Reading a nanobody interface on bacterial acylphosphatase

An isoleucine on a helix of bacterial acylphosphatase, our target, lies at the heart of the site, with an arginine beside it and loops nearby. The binder is a nanobody. Every structure and binding effect described here is computed, and none is measured.

Target sequence: MHCLKAVVKGKVQGVYFRDFTRTQAIRLGLCGYAQNLESGTDVEVIAEGDKDILLEFLKLLRSGPPHAEVQEVEVSWSSTNGNYGDFHIKY

Starting binder: EVQVVESGGGLVQPGGSLRLSCAASGFSPSDENIQMGWYRQAPGNQHERVAIISYPGRTNYPDSVKGRFTISRDNAKNTGYLQMNSLKSEDTAVYYCATYIEYPSGEVLKYWGQGTQVTVSS

The two are predicted to dock like this:
């Protein structure tokens, strides 16, 4: 099982980005979280699942919801035994 | 109101099999059932994810059940199934179905069933 860590940069706080991310992850059967970072602009996304599904998810993160402006997505990959049972918004 | 009802639990010997069912109802045609999942809780433990199936049928399993359990779904009936094979005493728990419904507003809500007991004992 793979883990995707994405730091999504741009206008992505206060535009329902975490809600969008959660809905897409649930639709794809991925587990993890989305969290607003203290920067005030960026969102951290952790997702666990199959690599091909995570690559589809990453495409969705790069697009974002209608009012978001995604400028950059910093991506890190790792292996995992599954640390998350669902996908949630972390506050 | 949305209802989620599990069935198919019971007592089984080690090495045996059970098939759990999860029926979801009480949402309109404009609402979407975007994921069904099975979770379990043994006494003294937290809920453990057992299987998730998303639309259009992508699945996710922890290593503890991979190869033994199979989640499936009949979209026409809004019913999910968990086929549990090669059961072990460690699989003894209350099994809960959860369903995520996406409403036209974009809101996604999770609904739980009441649970069904699975006991694996010789």
């Amino acid at each position: 099982m793979h883990c995707l860590k994405a730091v999504v940069k741009g206008k992505v706080q206060g535009v329902y980005f975490r809600d969008f991310t959660r809905t897409q992850a649930i639709r794809l059967g991925l587990c993890g979280y989305a969290q607003n970072l203290e920067s005030g602009t960026d969102v951290e996304v952790i997702a666990e699942g199959d690599k091909d599904i995570l690559l589809e998810f990453l495409k969705l993160l790069r697009s974002g919801p209608p009012h978001a402006e995604v400028q950059e997505v910093e991506v890190s990959w790792s292996s995992t035994n599954g640390n998350y049972g669902d996908f949630h918004i972390k506050y | 109101e949305v209802q989620v009802v599990e069935s198919g639990g019971g007592l089984v010997q080690p090495g045996g099999s059970l098939r759990l069912s999860c029926a979801a109802s009480g949402f309109s045609p404009s609402d979407e059932n975007i994921q069904m999942g099975w979770y379990r809780q043994a006494p003294g433990n937290q809920h453990e994810r057992v299987a998730i199936i998303s639309y259009p049928g992508r699945t996710n399993y922890p290593d503890s059940v991979k190869g033994r359990f199979t989640i499936s779904r009949d979209n026409a009936k809004n019913t999910g199934y968990l086929q549990m094979n090669s059961l072990k005493s460690e699989d003894t728990a209350v099994y809960y179905c959860a369903t995520y419904i996406e409403y036209p507003s974009g809101e996604v809500l999770k609904y739980w069933g009441q649970g069904t007991q699975v006991t694996v004992s010789s």

Numbering runs sequentially along each chain, with no antibody scheme. Each trial mutates the template, meaning the best binder so far, and is compared with it.

In the model, does p.Ile34Val/p.Ser54Tyr/p.Val108Pro tighten or loosen the complex? It loosens it greatly, leaving no reliable pose. In the template, Ile34 rests against target Ile26 and Arg27, while Ser54 hydrogen-bonds to the Arg27 backbone. Binder Val108 bonds through its backbone to target Arg22. Proline could disrupt that bond and tyrosine could crowd the helix, but neither is tested alone.

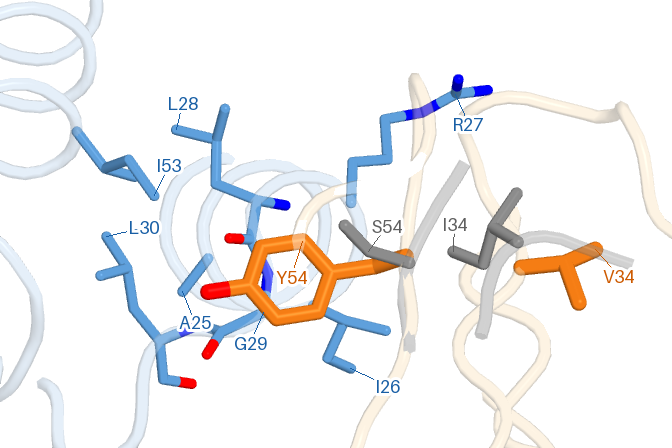
Binder p.Ser54Tyr/p.Ile34Val is laid onto the template pose near target Ile26, Arg27 and Leu28, with old side chains gray, new ones orange and target residues blue. The close-ups each come from a single predicted structure, whose polar contacts are dashed; a bond that most other predictions lack is treated as absent in the text.

Does p.Glu32Ile/p.Leu109Lys make the association less stable? No, predicted stability is about the same, and the template stays. Binder Glu32 gives up a salt bridge to target Arg27, which suggests the bridge is dispensable. Position 109 has no lasting contact either way, and binder Tyr39 gains packing against target Gly85.

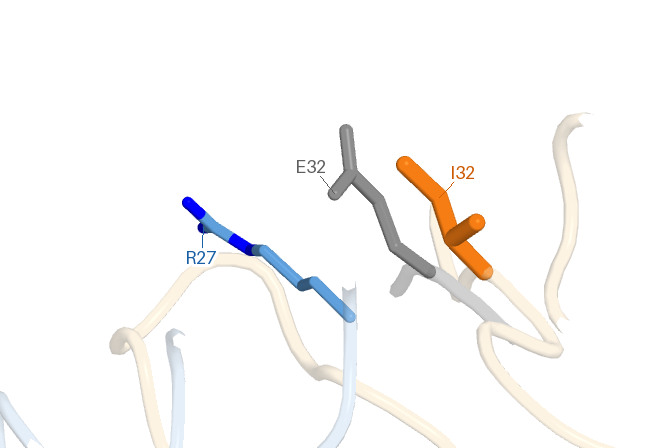
Binder p.Glu32Ile appears with target Arg27.

Which direction does predicted binding move with p.Arg58Ala/p.Tyr100Trp? Sharply downward, with no dependable pose. Template Arg58 lies against target Ile53 and pairs with Glu56, while template Tyr100 covers target Ile26. Alanine may offer too little side chain, or tryptophan too much.

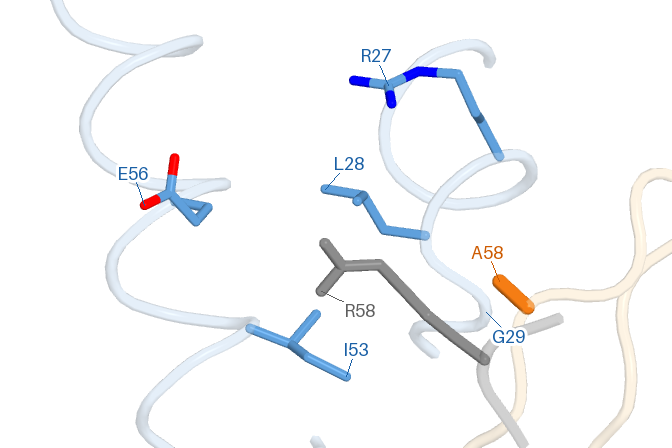
Binder p.Arg58Ala appears with target Leu28, Ile53 and Glu56.

Could p.Ser54Lys/p.Val108Asp weaken the interaction? Yes, it is predicted to weaken it severely, and the binder cannot be placed with confidence. Template Ser54 and Val108 sit against target Leu28 and Thr23, respectively. Charged groups in such close quarters may lose water without finding a partner.

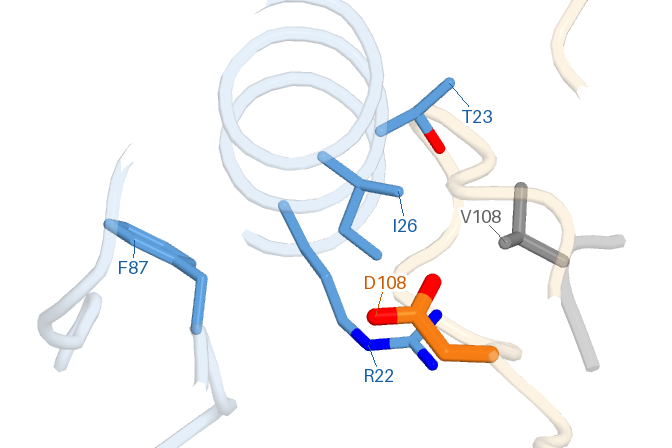
Binder p.Val108Asp is laid onto the template pose near target Arg22, Thr23 and Ile26.

Is p.Ser54Gly a favourable change for binding? Yes, the prediction is favourable, and it enters the template. Serine's bond to the target Arg27 backbone and its packing against Leu28 disappear, and glycine only grazes the surface. However, binder Tyr55 now forms a backbone-to-backbone bond with Arg27, and binder Ile52 meets target Gly29. Removing the side chain may let this CDR2 loop settle closer.

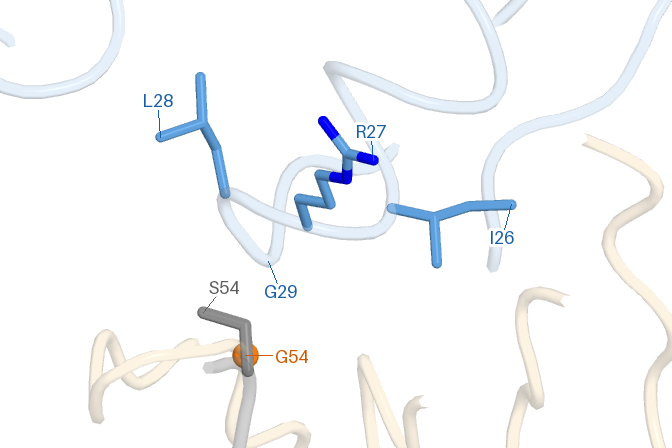
Binder p.Ser54Gly appears with target Ile26, Arg27, Leu28 and Gly29.

Would p.Ile34Asp/p.Asn60Ile tighten or loosen the grip? It would loosen the modelled grip drastically, and no trustworthy pose emerges. Aspartate brings charge to where binder Ile34 touches the hydrophobic target Ile26. Isoleucine cannot reproduce the side-chain hydrogen bonds from binder Asn60 to the backbone of target Gly29 and Glu48. Either could explain the loss.

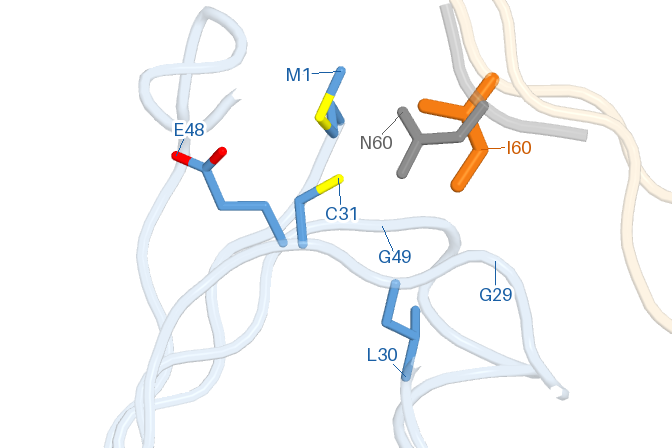
Binder p.Asn60Ile appears with target Gly29 and Glu48.

Does p.Asn33Val/p.Tyr55Phe/p.Arg58Tyr tighten or loosen the computed complex? It tightens it, and all three mutations carry forward. Binder Tyr58 gives up arginine's salt bridge to target Glu56 but covers Leu28 as well as Ile53. Binder Phe55 keeps the backbone bond to target Arg27, and position 33 has no steady contact before or after. An aromatic ring on a hydrophobic patch is a plausible cause, though it is not isolated.

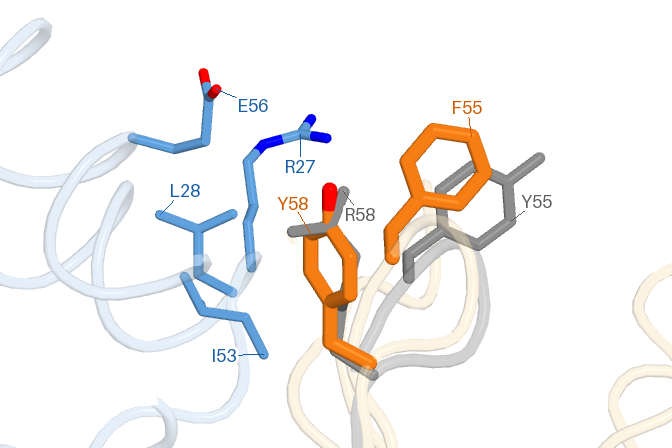
Binder p.Arg58Tyr/p.Tyr55Phe appears with target Arg27, Leu28, Ile53 and Glu56.

Does p.Thr59Ser/p.Glu102Asp destabilise the association? No, modelled stability hardly changes, so the template stands. Binder Asp102 keeps the salt bridge to target Arg27 despite its shorter reach. Position 59 loses a faint touch on target Asp50, while binder Tyr100 gains a hydrogen bond and packing with target Asp86.

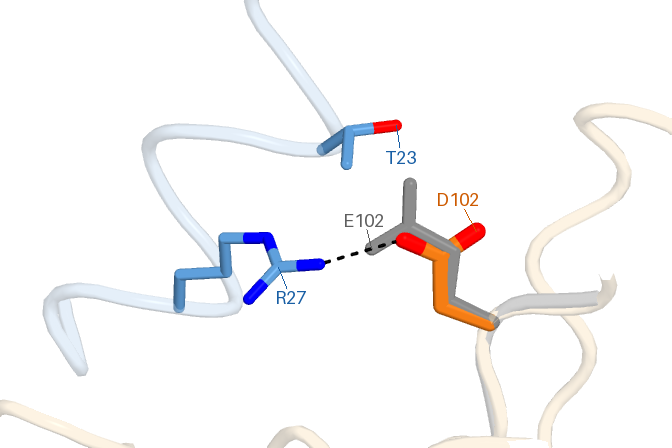
Binder p.Glu102Asp appears with target Thr23 and Arg27.

Which way does computed binding move with p.Tyr100Gly/p.Val108Thr? Downward. Glycine removes the ring that lies against target Ile26. Binder Thr108 keeps the backbone bond to target Arg22 and trades packing against Thr23 for a hydrogen bond, and binder Lys110 adds packing with target Asp86. These gains apparently do not repay the lost nonpolar contact.

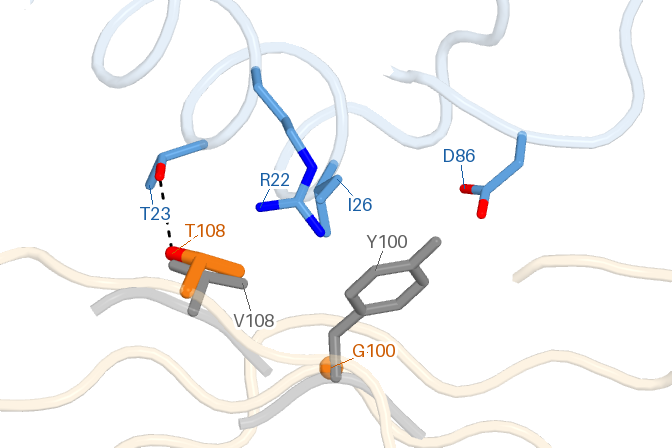
Binder p.Val108Thr/p.Tyr100Gly appears with target Arg22, Thr23, Ile26 and Asp86.

Could p.Ile34Pro/p.Gly54Ser weaken the interaction? Unlikely; it is predicted to strengthen it, and both mutations join the template. Binder Pro34 retains contact with target Ile26 and Arg27, and the restored Ser54 meets Leu28. Binder Asn60 bonds to the target Glu48 backbone and binder Val108 reaches Ile26, although Glu32 and Phe55 lose their links to target Arg27. Since glycine beats serine earlier, proline may supply the gain, perhaps by stiffening CDR1, or may change what suits position 54.

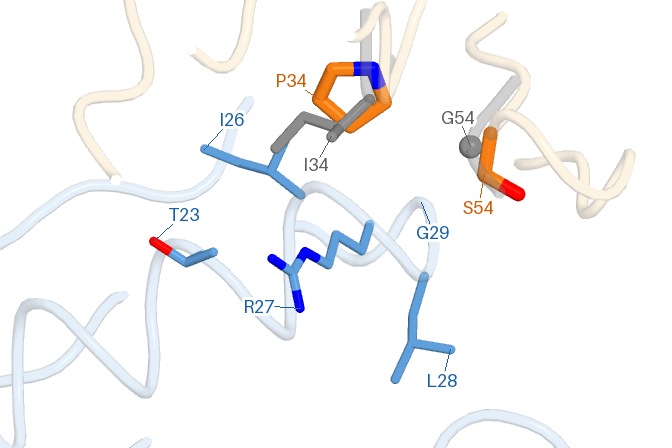
Binder p.Ile34Pro/p.Gly54Ser appears with target Ile26, Arg27 and Leu28.

Would you call p.Gln35Tyr/p.Glu102Asp favourable for binding? No, the prediction is strongly unfavourable, with no credible pose. Template Gln35 both touches target Ile26 and bonds to its backbone, while Glu102 pairs with target Arg27. Because Asp102 is tolerated earlier, suspicion falls on tyrosine, which may be too bulky for glutamine's place.

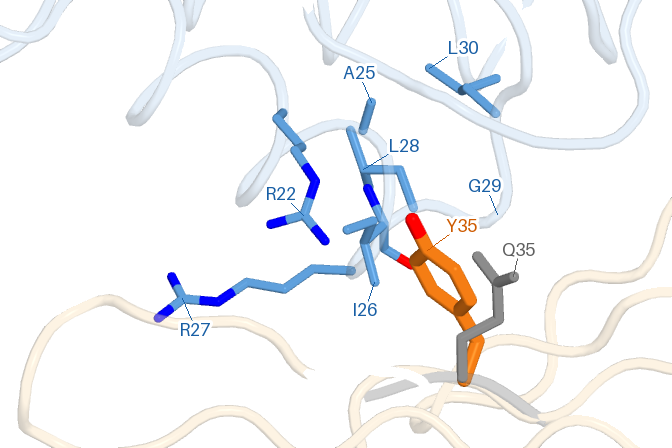
Binder p.Gln35Tyr is laid onto the template pose near target Ala25, Ile26 and Arg27.

Would p.Asn60Ser/p.Tyr100Phe/p.Lys110Arg tighten or loosen the hold? It would greatly loosen the predicted hold. Binder Phe100 still meets target Ile26, and Arg110 still pairs with target Asp86. Binder Ser60, however, loses the bonds to the target Gly29 and Glu48 backbone and merely brushes Met1 and Gly29. Binder Arg49 also leaves target Cys31. Serine's short reach is the likeliest cause.

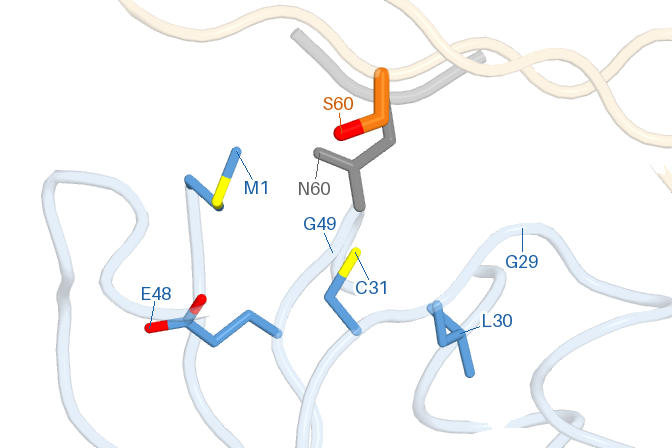
Binder p.Asn60Ser appears with target Met1, Gly29, Cys31 and Glu48.

In the model, is the complex tighter or looser with p.Pro34Ala/p.Ser54Arg/p.Tyr58Phe? Much looser, and the pose is uncertain. Template Pro34 contacts target Ile26 and Arg27, Ser54 contacts target Leu28, and Tyr58 spans target Leu28 and Ile53. Arginine may overfill position 54, as tyrosine and lysine may, though each comes with other mutations.

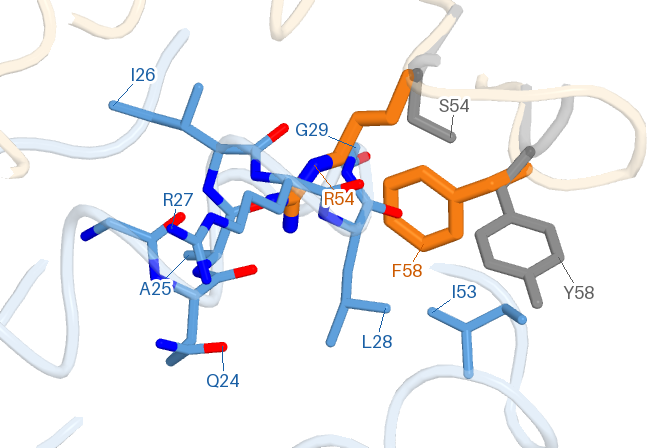
Binder p.Ser54Arg/p.Tyr58Phe is laid onto the template pose near target Arg27, Leu28 and Ile53.

Is the association less stable with p.Pro56Ala? No, computed stability is similar, and the template is kept. Binder Pro56 only skims target Arg27 and alanine makes no lasting contact, so there seems little to lose.

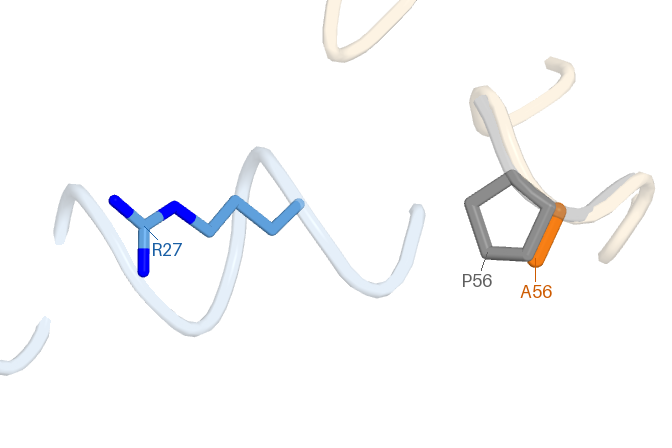
Binder p.Pro56Ala appears with target Arg27.

Where does predicted binding go with p.Pro34Trp/p.Lys110Gln? Steeply downward, without a reliable pose. Tryptophan may not fit where binder Pro34 meets target Ile26 and Arg27, and glutamine lacks the charge that pairs binder Lys110 with target Asp86. Their effects cannot be separated.

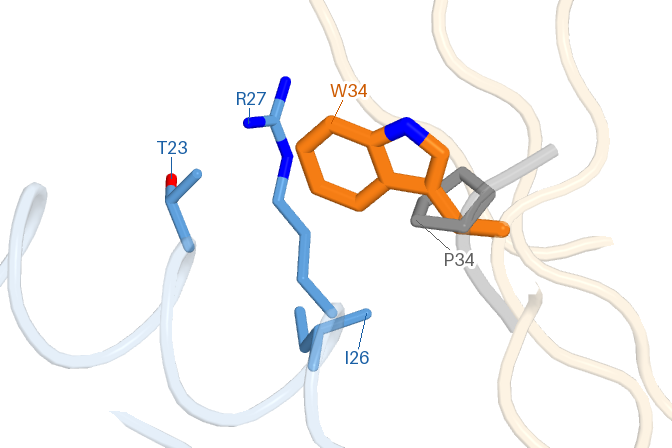
Binder p.Pro34Trp appears with target Thr23, Ile26 and Arg27.

Might p.Glu32Arg/p.Pro34Ile/p.Asn60Ser weaken the interaction? Yes, weakening is expected. Binder position 32, previously without steady contact, now puts a positive charge near target Arg27, while Ile34 touches the same residues as proline. Binder Ser60 again loses the bonds to target Gly29 and Glu48, and binder Arg49 and Ile52 lose their packing against target Cys31 and Gly29. Repulsion and lost bonds may both contribute.

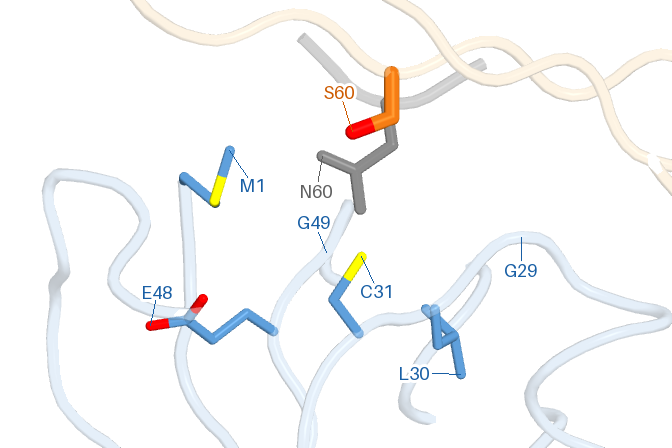
Binder p.Asn60Ser appears with target Gly29, Cys31 and Glu48.

The best design overall carries p.Asn33Val/p.Ile34Pro/p.Tyr55Phe/p.Arg58Tyr, with position 54 back at serine. It is predicted to bind far better than the start, through a confidently modelled interface.

Its sequence: EVQVVESGGGLVQPGGSLRLSCAASGFSPSDEVPQMGWYRQAPGNQHERVAIISFPGYTNYPDSVKGRFTISRDNAKNTGYLQMNSLKSEDTAVYYCATYIEYPSGEVLKYWGQGTQVTVSS

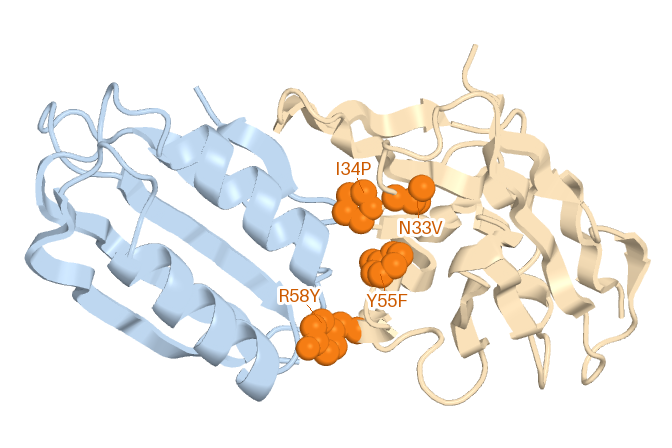
The final complex shows the target in pale blue and the binder in pale orange, with side chains that differ from the start as orange spheres.

The predictions favour a binder that surrounds target Ile26 with Pro34, Gln35, Tyr100 and Val108, and covers target Leu28 and Ile53 with an aromatic Tyr58. They favour polar groups that reach the target backbone, especially the amides of binder Gln35 and Asn60, joined by framework Tyr39 and Arg49. The best model also keeps an acid at binder position 102 facing target Arg27 and a base at 110 facing target Asp86. Binder position 54 does best small, as glycine or serine, while 56, 59 and 109 appear tolerant of the changes tried.

Since most mutations come in groups, the cautions are inferences. The predictions disfavour bulky replacements at binder positions 34, 35 and 54, acids at 34 and 108, a positive charge at 32, stripping the side chain from 58 or 100, and giving up the amide at 60.